# Substitutions in a minibinder against a DUF1415 domain-containing protein

The starting design was a 67-residue minibinder that laid its first helix across a helical face of the target, a DUF1415 domain-containing protein. All structures were computed, and mutants were judged by predicted interface quality, with no affinity measured.

Target sequence: MSQVEKYVQQWLEDVVIGLNLCPFAAKPNRNKQIKIHVCEDASEDVLLETIYQELQTLDQTPVEELETTLVVAPNLFKKFDDYNQFLDLVEGLVIQMNKSGIYQIASFHPDYCFYGAEPEDAENLTNRSPYPIFHLIREESMEKVLKHYPDPDGIPERNVECVENLTDAQKRKLFPYLIK

Starting binder: MTEYEEFGDELAYHHAKIENLFRKAYDKAIEVEENGEDSEELEELLDKLTDEVEKTIELIEKFLESR

A model of the two together, with the target as the first chain:
Amino acid sequence: MSQVEKYVQQWLEDVVIGLNLCPFAAKPNRNKQIKIHVCEDASEDVLLETIYQELQTLDQTPVEELETTLVVAPNLFKKFDDYNQFLDLVEGLVIQMNKSGIYQIASFHPDYCFYGAEPEDAENLTNRSPYPIFHLIREESMEKVLKHYPDPDGIPERNVECVENLTDAQKRKLFPYLIK
Amino acid sequence: MTEYEEFGDELAYHHAKIENLFRKAYDKAIEVEENGEDSEELEELLDKLTDEVEKTIELIEKFLESR
């Protein structure tokens, strides 16, 4: 297991699941159904190929064996704007493959900033990961989790409240990769 | 998976590569013109774009010939 994969797994457990930011993630993590694929290459062409192949792998693999995939790009997208432009490309690929009802992409980046937010706003912490990540999610799986989840439309607001209420000590413990 | 579905997926993939190369080349062309920057990177991007378009045309032609 690479050091990058170890840091992503720790973030997944401590932040995403630990703060309950994604109700979808806990069960697949317990069942070892989450693939973390680290794309070490500093080439966008290789990353695009990797994402394309990982989508095909999800198509060909039973959900019991592989629920969801995190594609990690540790050597690309130092700037969030570059990440965002590439994310648009990936979302377009999903649409053109006629898979927009089958997969969605959740986005994570160390400098993630929600539209309309300031970079310093605490709400951004909900999506700030140790590395740029493209999270390939099966729509059907998300629908099943949200079907019985109380007030699913309120999840973003509750996530923002959660991270806004963290103390400085909690932030240092949970987000050590953001400390400069 | 049908041959038609596989062709569609592969075409979508090559289109995404072309889209990315086009945007990079467009942005670089603006930088070269506005800032007087060296054109070597732009030329490399245009070569890659040409190659990818040729691959896409070949894919379409092979599919049509197999029908």

The middle of the binder helix covered a hydrophobic patch formed by the target's Leu48, Leu89 and Leu93. One end reached target Tyr52 and Met97, and the other met Glu44 and Gln85. Along the edges lay the target's Asp45, Glu49 and Gln96.

Each mutant was compared with the parent sequence, meaning the best design up to that point.

## 1. A16Q

Binder Ala16 sat against the target's Leu48, Leu89 and Leu93. With glutamine there, predicted binding was far weaker, and no reliable pose emerged. A longer, polar side chain was probably hard to accommodate among the leucines.

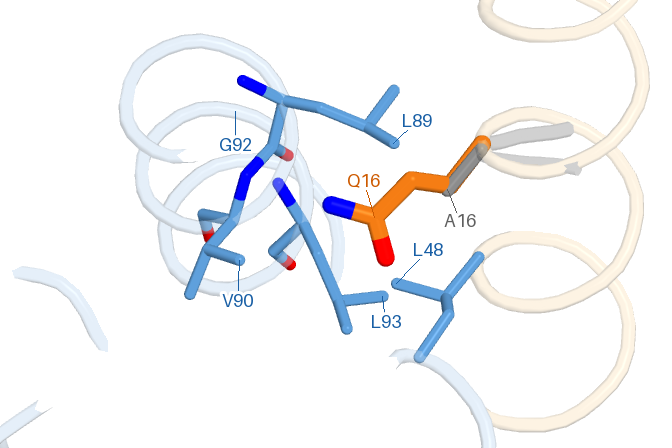
A16Q overlaid on the parent's pose near Leu48, Leu89 and Leu93, with the old side chain gray, the new one orange and target residues blue. In every panel, a dashed line is a polar contact in that particular model; the description keeps to bonds found in a majority of the models.

## 2. R23Y

Arg23 of the binder lay against target Gln85 and hydrogen-bonded to it. The tyrosine mutant ranked far lower and could not be placed with confidence. A rigid, neutral ring may have replaced arginine's flexible reach and positive charge poorly.

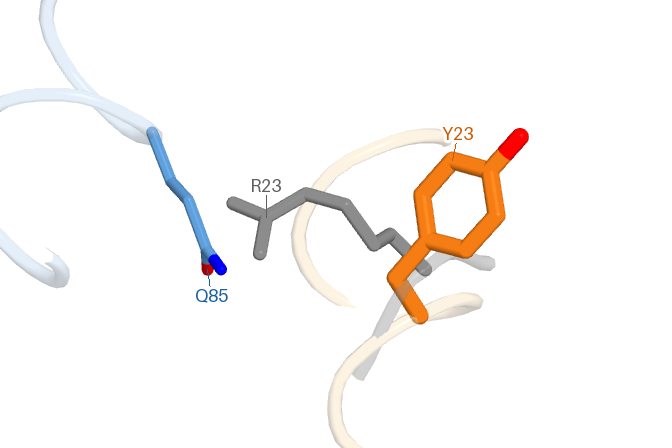
R23Y beside target Gln85.

## 3. Y13N and R23A

Binder Tyr13 rested on target Leu48, Glu49 and Tyr52, while Arg23 held Gln85. Shortening both was predicted to diminish binding sharply. The binder's position became uncertain, plausibly because it gave up both packing surface and a hydrogen-bonding group.

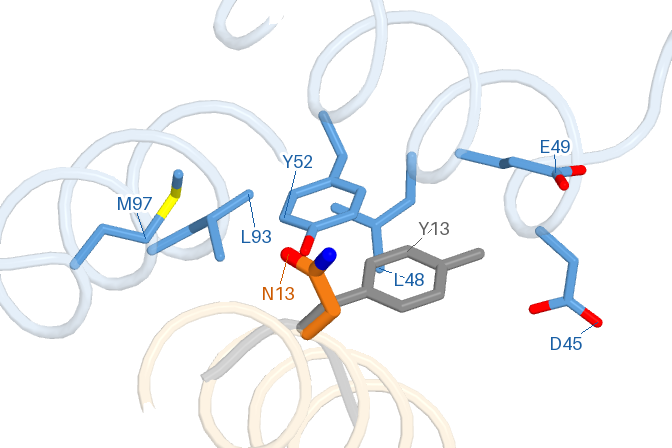
Y13N superimposed on the parent's pose, near target Leu48, Glu49 and Tyr52.

## 4. Y13R, K17S and R23S

The binder's Tyr13 and Lys17 both touched target Leu48, and Arg23 bonded to Gln85. The modelled interface deteriorated greatly, leaving no dependable pose. Poorer nonpolar cover for Leu48 could have contributed, though the three effects could not be separated.

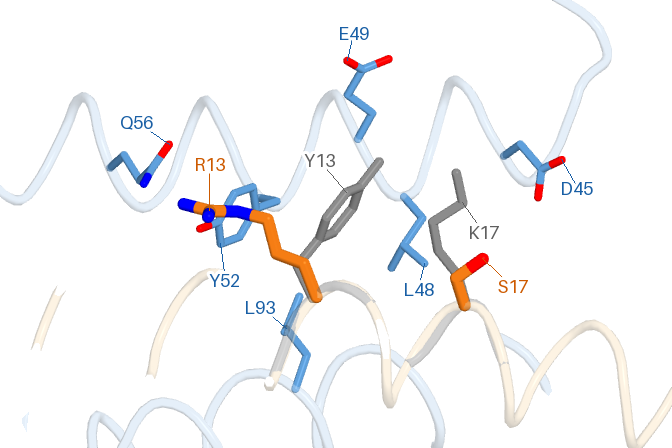
Y13R and K17S laid over the parent's pose, with target Asp45, Leu48, Glu49 and Tyr52.

## 5. A16G and K17L

Binder Ala16 faced the target's leucine patch, and neighboring Lys17 leaned on Leu48. This mutant was predicted to bind much worse and had no settled placement. Glycine removes a packing methyl group and tends to loosen helices, making it a plausible cause, although it was not tested alone.

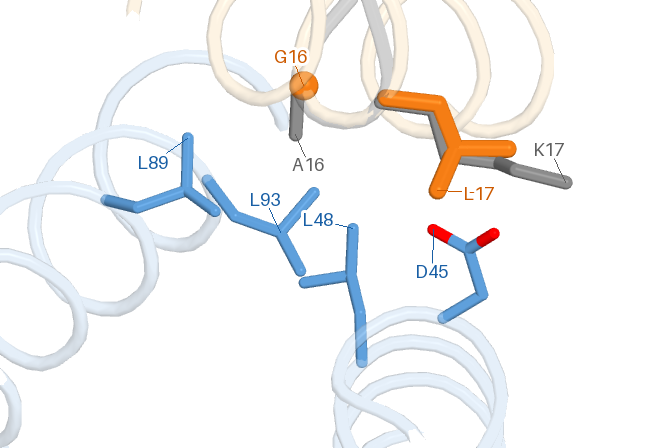
A16G and K17L mapped onto the parent's pose, near target Leu48, Leu89 and Leu93.

## 6. E10R and K17R

Binder Glu10 made a backbone hydrogen bond to target Tyr52, and Lys17 touched Leu48. Predicted binding was essentially unchanged, so the parent sequence was kept.

Arg10 only grazed Tyr52. Arg17 contacted Leu48 and Asp45, hydrogen-bonding to the latter's backbone, while the binder's Lys48 gained a salt bridge to Asp45. These gains may have offset the lost bond to Tyr52.

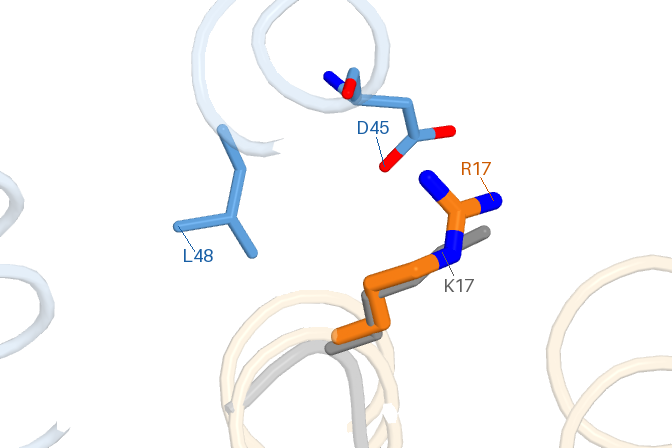
K17R with target Asp45 and Leu48.

## 7. A12D

The binder's Ala12 nestled against target Gln96. Aspartate ranked far lower, without a credible bound arrangement. Its carboxylate would probably have had to shed water in a close contact that offered no compensating positive charge.

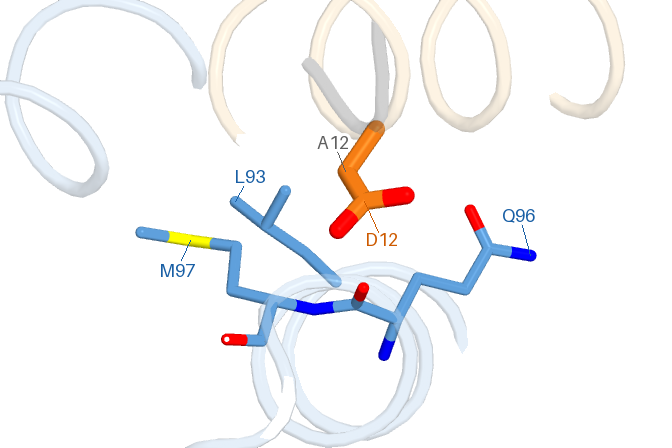
A12D overlaid on the parent's pose beside target Leu93, Gln96 and Met97.

## 8. D9K, Y13W and K17G

Binder Asp9 touched target Tyr52 and Met97, with a backbone hydrogen bond to Tyr52. Tyr13 covered Leu48, Glu49 and Tyr52, and Lys17 adjoined Leu48. Together the substitutions were predicted to diminish binding heavily, and the pose became unreliable. Crowding by tryptophan and a mid-helix glycine were both possible causes.

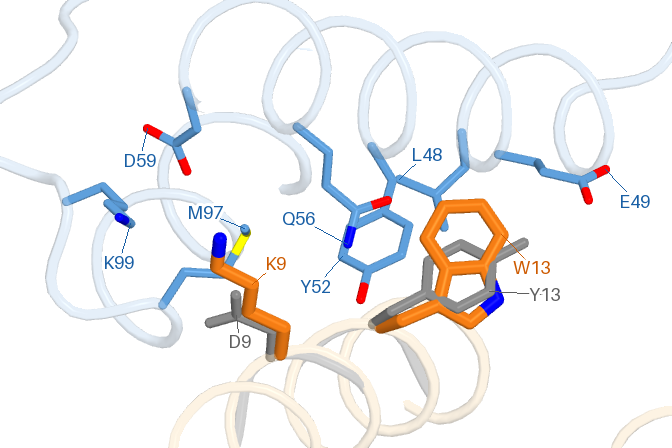
Y13W and D9K superimposed on the parent's pose, near target Leu48, Glu49, Tyr52 and Met97.

## 9. Y13R

Here only binder Tyr13, which lay across target Leu48, Glu49 and Tyr52, was replaced. The mutant was predicted to bind worse and gave no trustworthy pose. Despite the nearby acidic Glu49, the position seemed to need nonpolar packing more than positive charge.

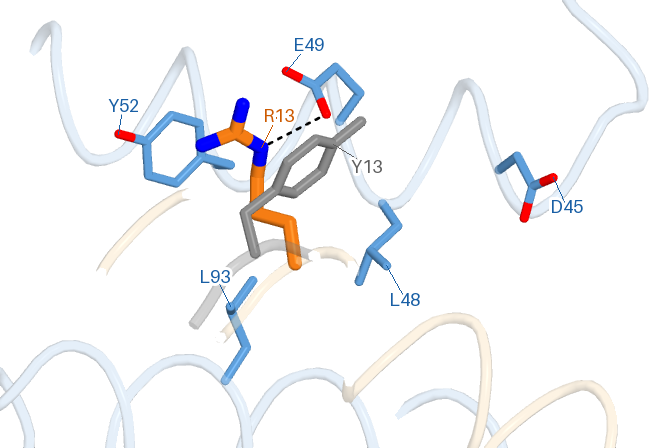
Y13R among target Asp45, Leu48, Glu49, Tyr52 and Leu93.

## 10. E19L and N20W

Binder Glu19 and Asn20 both contacted target Leu89, and Asn20 also hydrogen-bonded to Glu44. The double mutant ranked lower, with its placement unresolved. Tryptophan may have been too bulky here, but leucine's contribution was unknown.

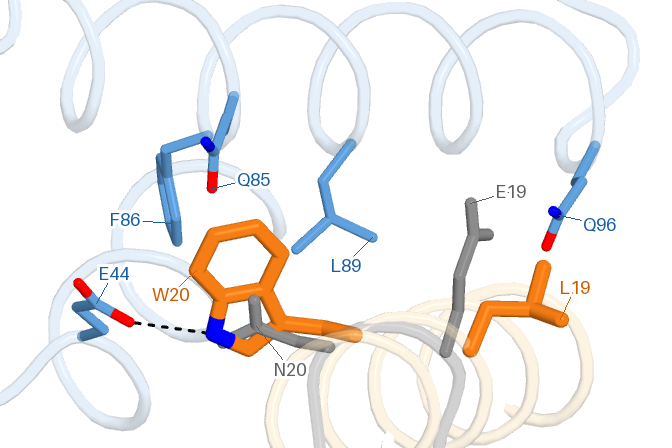
N20W and E19L near target Glu44, Gln85 and Leu89.

## 11. Y13L

Leucine replaced the binder's Tyr13 against target Leu48, Glu49 and Tyr52. The substitution was predicted to boost binding, and this mutant became the parent sequence.

Leu13 kept the same partners, while binder Ala16 lost contact with Leu89 and Lys17 with Leu48. The contacts therefore did not explain the gain. A compact, helix-favoring hydrophobic residue may simply have fitted better than the ring or the polar replacements.

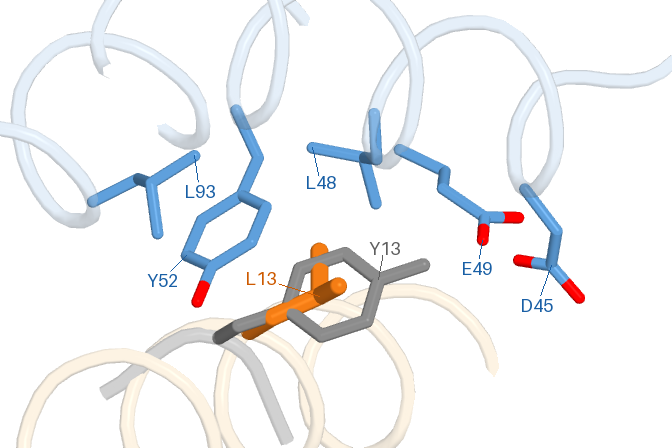
Y13L with target Leu48, Glu49 and Tyr52.

## 12. D9W and A16I

In the new parent sequence, binder Asp9 touched target Tyr52 and Met97, and Ala16 touched Leu48. Enlarging both made predicted binding far weaker.

Trp9 kept those partners and added Leu55, Gln56, Asp59 and Lys99. Ile16 spread over Leu48, Leu89, Gly92, Leu93 and Gln96, but binder Asn20 lost its hydrogen bond to Glu44. The extra bulk may have disturbed the helix's seating, so a broader contact surface was no guarantee of a better fit.

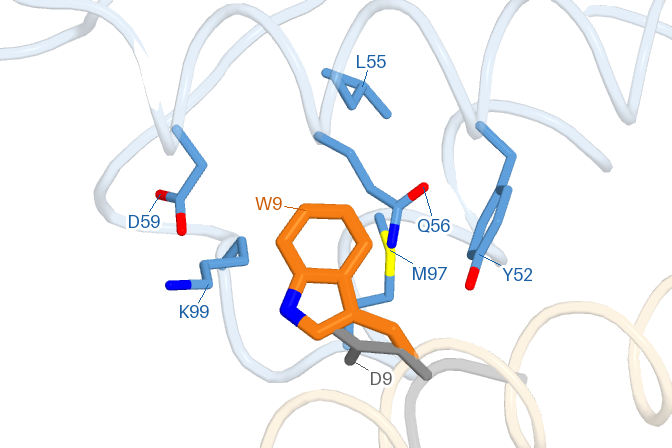
D9W near target Tyr52, Leu55, Gln56, Asp59, Met97 and Lys99.

## 13. K17L, L21F and E52Q

Binder Lys17 now lay against target Asp45 and formed a salt bridge with Glu49. Leu21 scarcely reached Asp45, and Glu52, on the binder's second helix, had no stable target contact. The modelled interface improved, and all three substitutions were carried forward.

Leu17 packed against Asp45, Leu48 and Glu49, and Phe21 settled on Asp45. Binder Leu13 lost touch with Leu48, and Gln52 still made no lasting contact. Added packing or reduced negative charge may have outweighed the lost salt bridge. K17L had also appeared in mutant 5, which cast further suspicion on the glycine there, though the backgrounds differed.

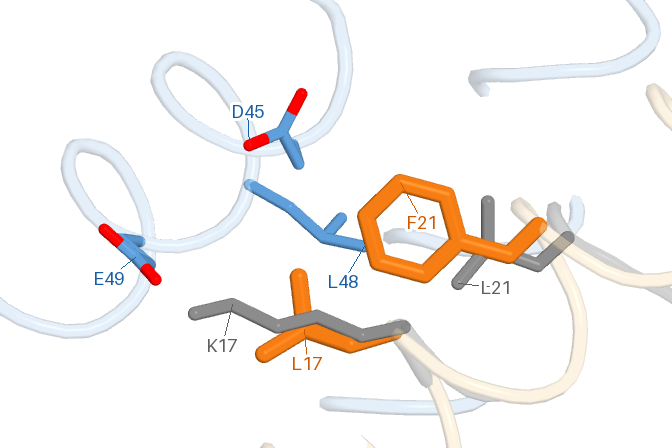
K17L and L21F against target Asp45, Leu48 and Glu49.

## 14. E10L and K24L

The binder's Glu10 only brushed target Tyr52, while Lys24 rested against Glu44. With leucine at both, the mutant ranked far lower and lacked a convincing pose. Removing the positive charge beside Glu44 was a likely cost, though E10L could also have mattered.

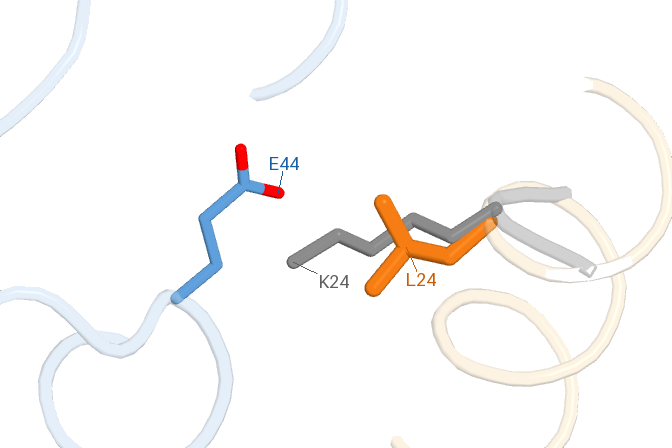
K24L laid over the parent's pose beside target Glu44.

## 15. H15N and N20H

Binder His15 touched and hydrogen-bonded to target Gln96. Asn20 bonded to Glu44 and contacted Leu48 and Leu89. The mutant ranked about level with the parent sequence and was not adopted.

Asn15 preserved the Gln96 interactions. His20 lay against Glu44, Asp45 and Leu89 without the hydrogen bond, suggesting that this bond was dispensable. Elsewhere, binder Ala12 reached Met97, and Asp9 came close to the like-charged target Asp59.

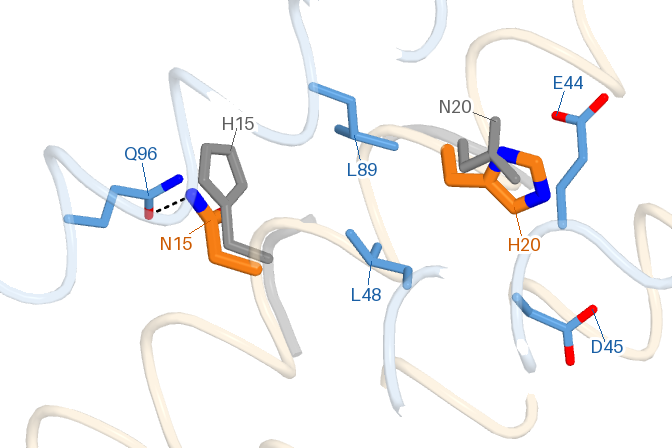
N20H and H15N with target Glu44, Asp45, Leu89 and Gln96.

## 16. N20R and F21S

Binder Asn20 linked target Glu44, Leu48 and Leu89, and Phe21 covered Asp45. This pair was predicted to bind worse.

Arg20 formed a salt bridge with Glu44 and retained Leu89, but Ser21 had no persistent contact. The binder's Leu13 regained Leu48, and its Lys48 paired with Asp45. The new salt bridges apparently did not make up for the lost aromatic packing or the cost of a larger residue at 20.

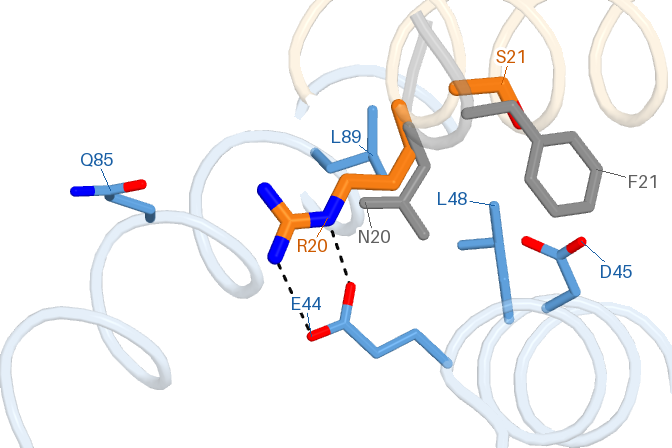
N20R and F21S near target Glu44, Asp45 and Leu89.

## 17. L13A and F21A

Binder Leu13 packed against target Glu49 and Tyr52, and Phe21 against Asp45. When both became alanine, the modelled interface deteriorated severely and no firm pose remained. The methyl groups were probably too short to maintain this strip of packing.

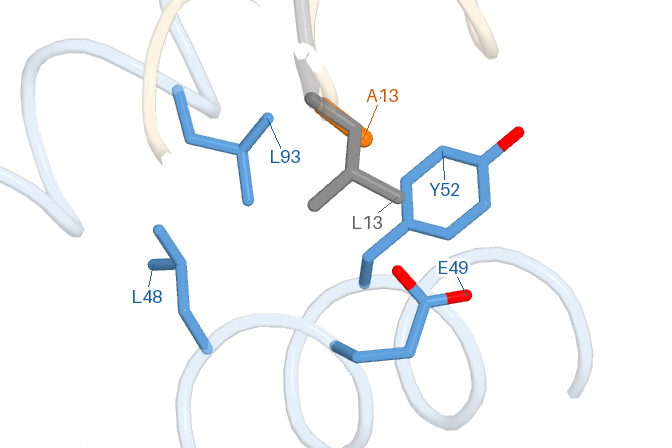
L13A overlaid on the parent's pose among target Leu48, Glu49, Tyr52 and Leu93.

## 18. D9N and E19K

Binder Asp9 sat against target Tyr52 and Met97, and Glu19 against Leu89. Predicted binding was stronger, and both substitutions were retained.

Asn9 and Lys19 kept the same partners, while binder Asn20 lost its hydrogen bond to Glu44, so the contacts offered no clear explanation. Removing negative charges and adding a positive one may have suited this acidic target surface.

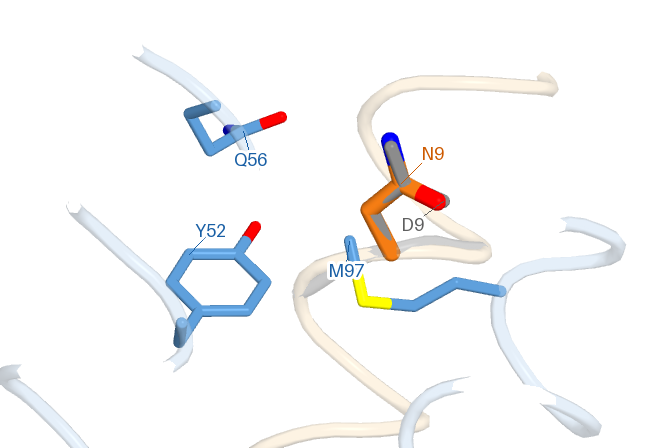
D9N beside target Tyr52, Gln56 and Met97.

## The final design

Mutant 18 was the best overall, carrying D9N, Y13L, K17L, E19K, L21F and E52Q. It ranked far higher than the starting design, and its interface was predicted with confidence.

Final binder: MTEYEEFGNELALHHALIKNFFRKAYDKAIEVEENGEDSEELEELLDKLTDQVEKTIELIEKFLESR

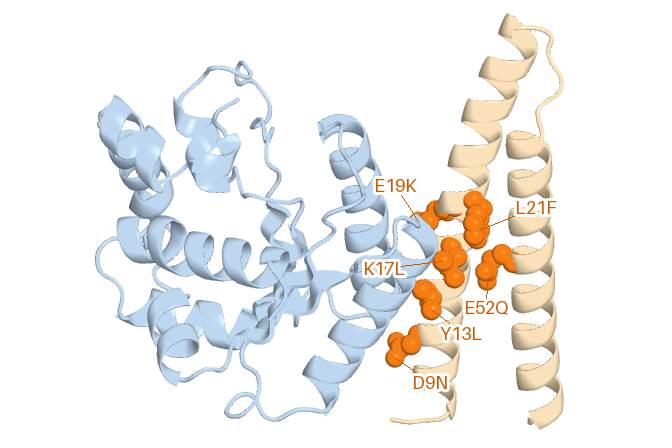
The final complex, with the target pale blue, the binder pale orange and side chains differing from the start shown as orange spheres.

## What this target wants from a binder

The predictions favored a helix with a compact nonpolar center. Leucines at binder positions 13 and 17 together covered target Asp45, Leu48, Glu49 and Tyr52, and Phe21 extended the packing over Asp45. Alanine suited position 12 against Gln96 and position 16 against Leu48. Of the adopted substitutions, only Y13L was tested alone.

Around this center, the models favored polar residues and less negative charge. Binder Asn9 met target Tyr52 and Met97, His15 hydrogen-bonded to Gln96 (as asparagine also could), and Lys19 and Asn20 lay against Leu89. Arg23 and Lys24 both formed salt bridges with Glu44, and Arg23 also bonded to Gln85.

Single substitutions argued against aspartate at 12, arginine at 13, glutamine at 16 and tyrosine at 23. With less certainty, combined mutants warned against glycine within the helix, tryptophan at 9, 13 or 20, isoleucine at 16, small side chains at 13 and 21, and loss of the positive charge at 24.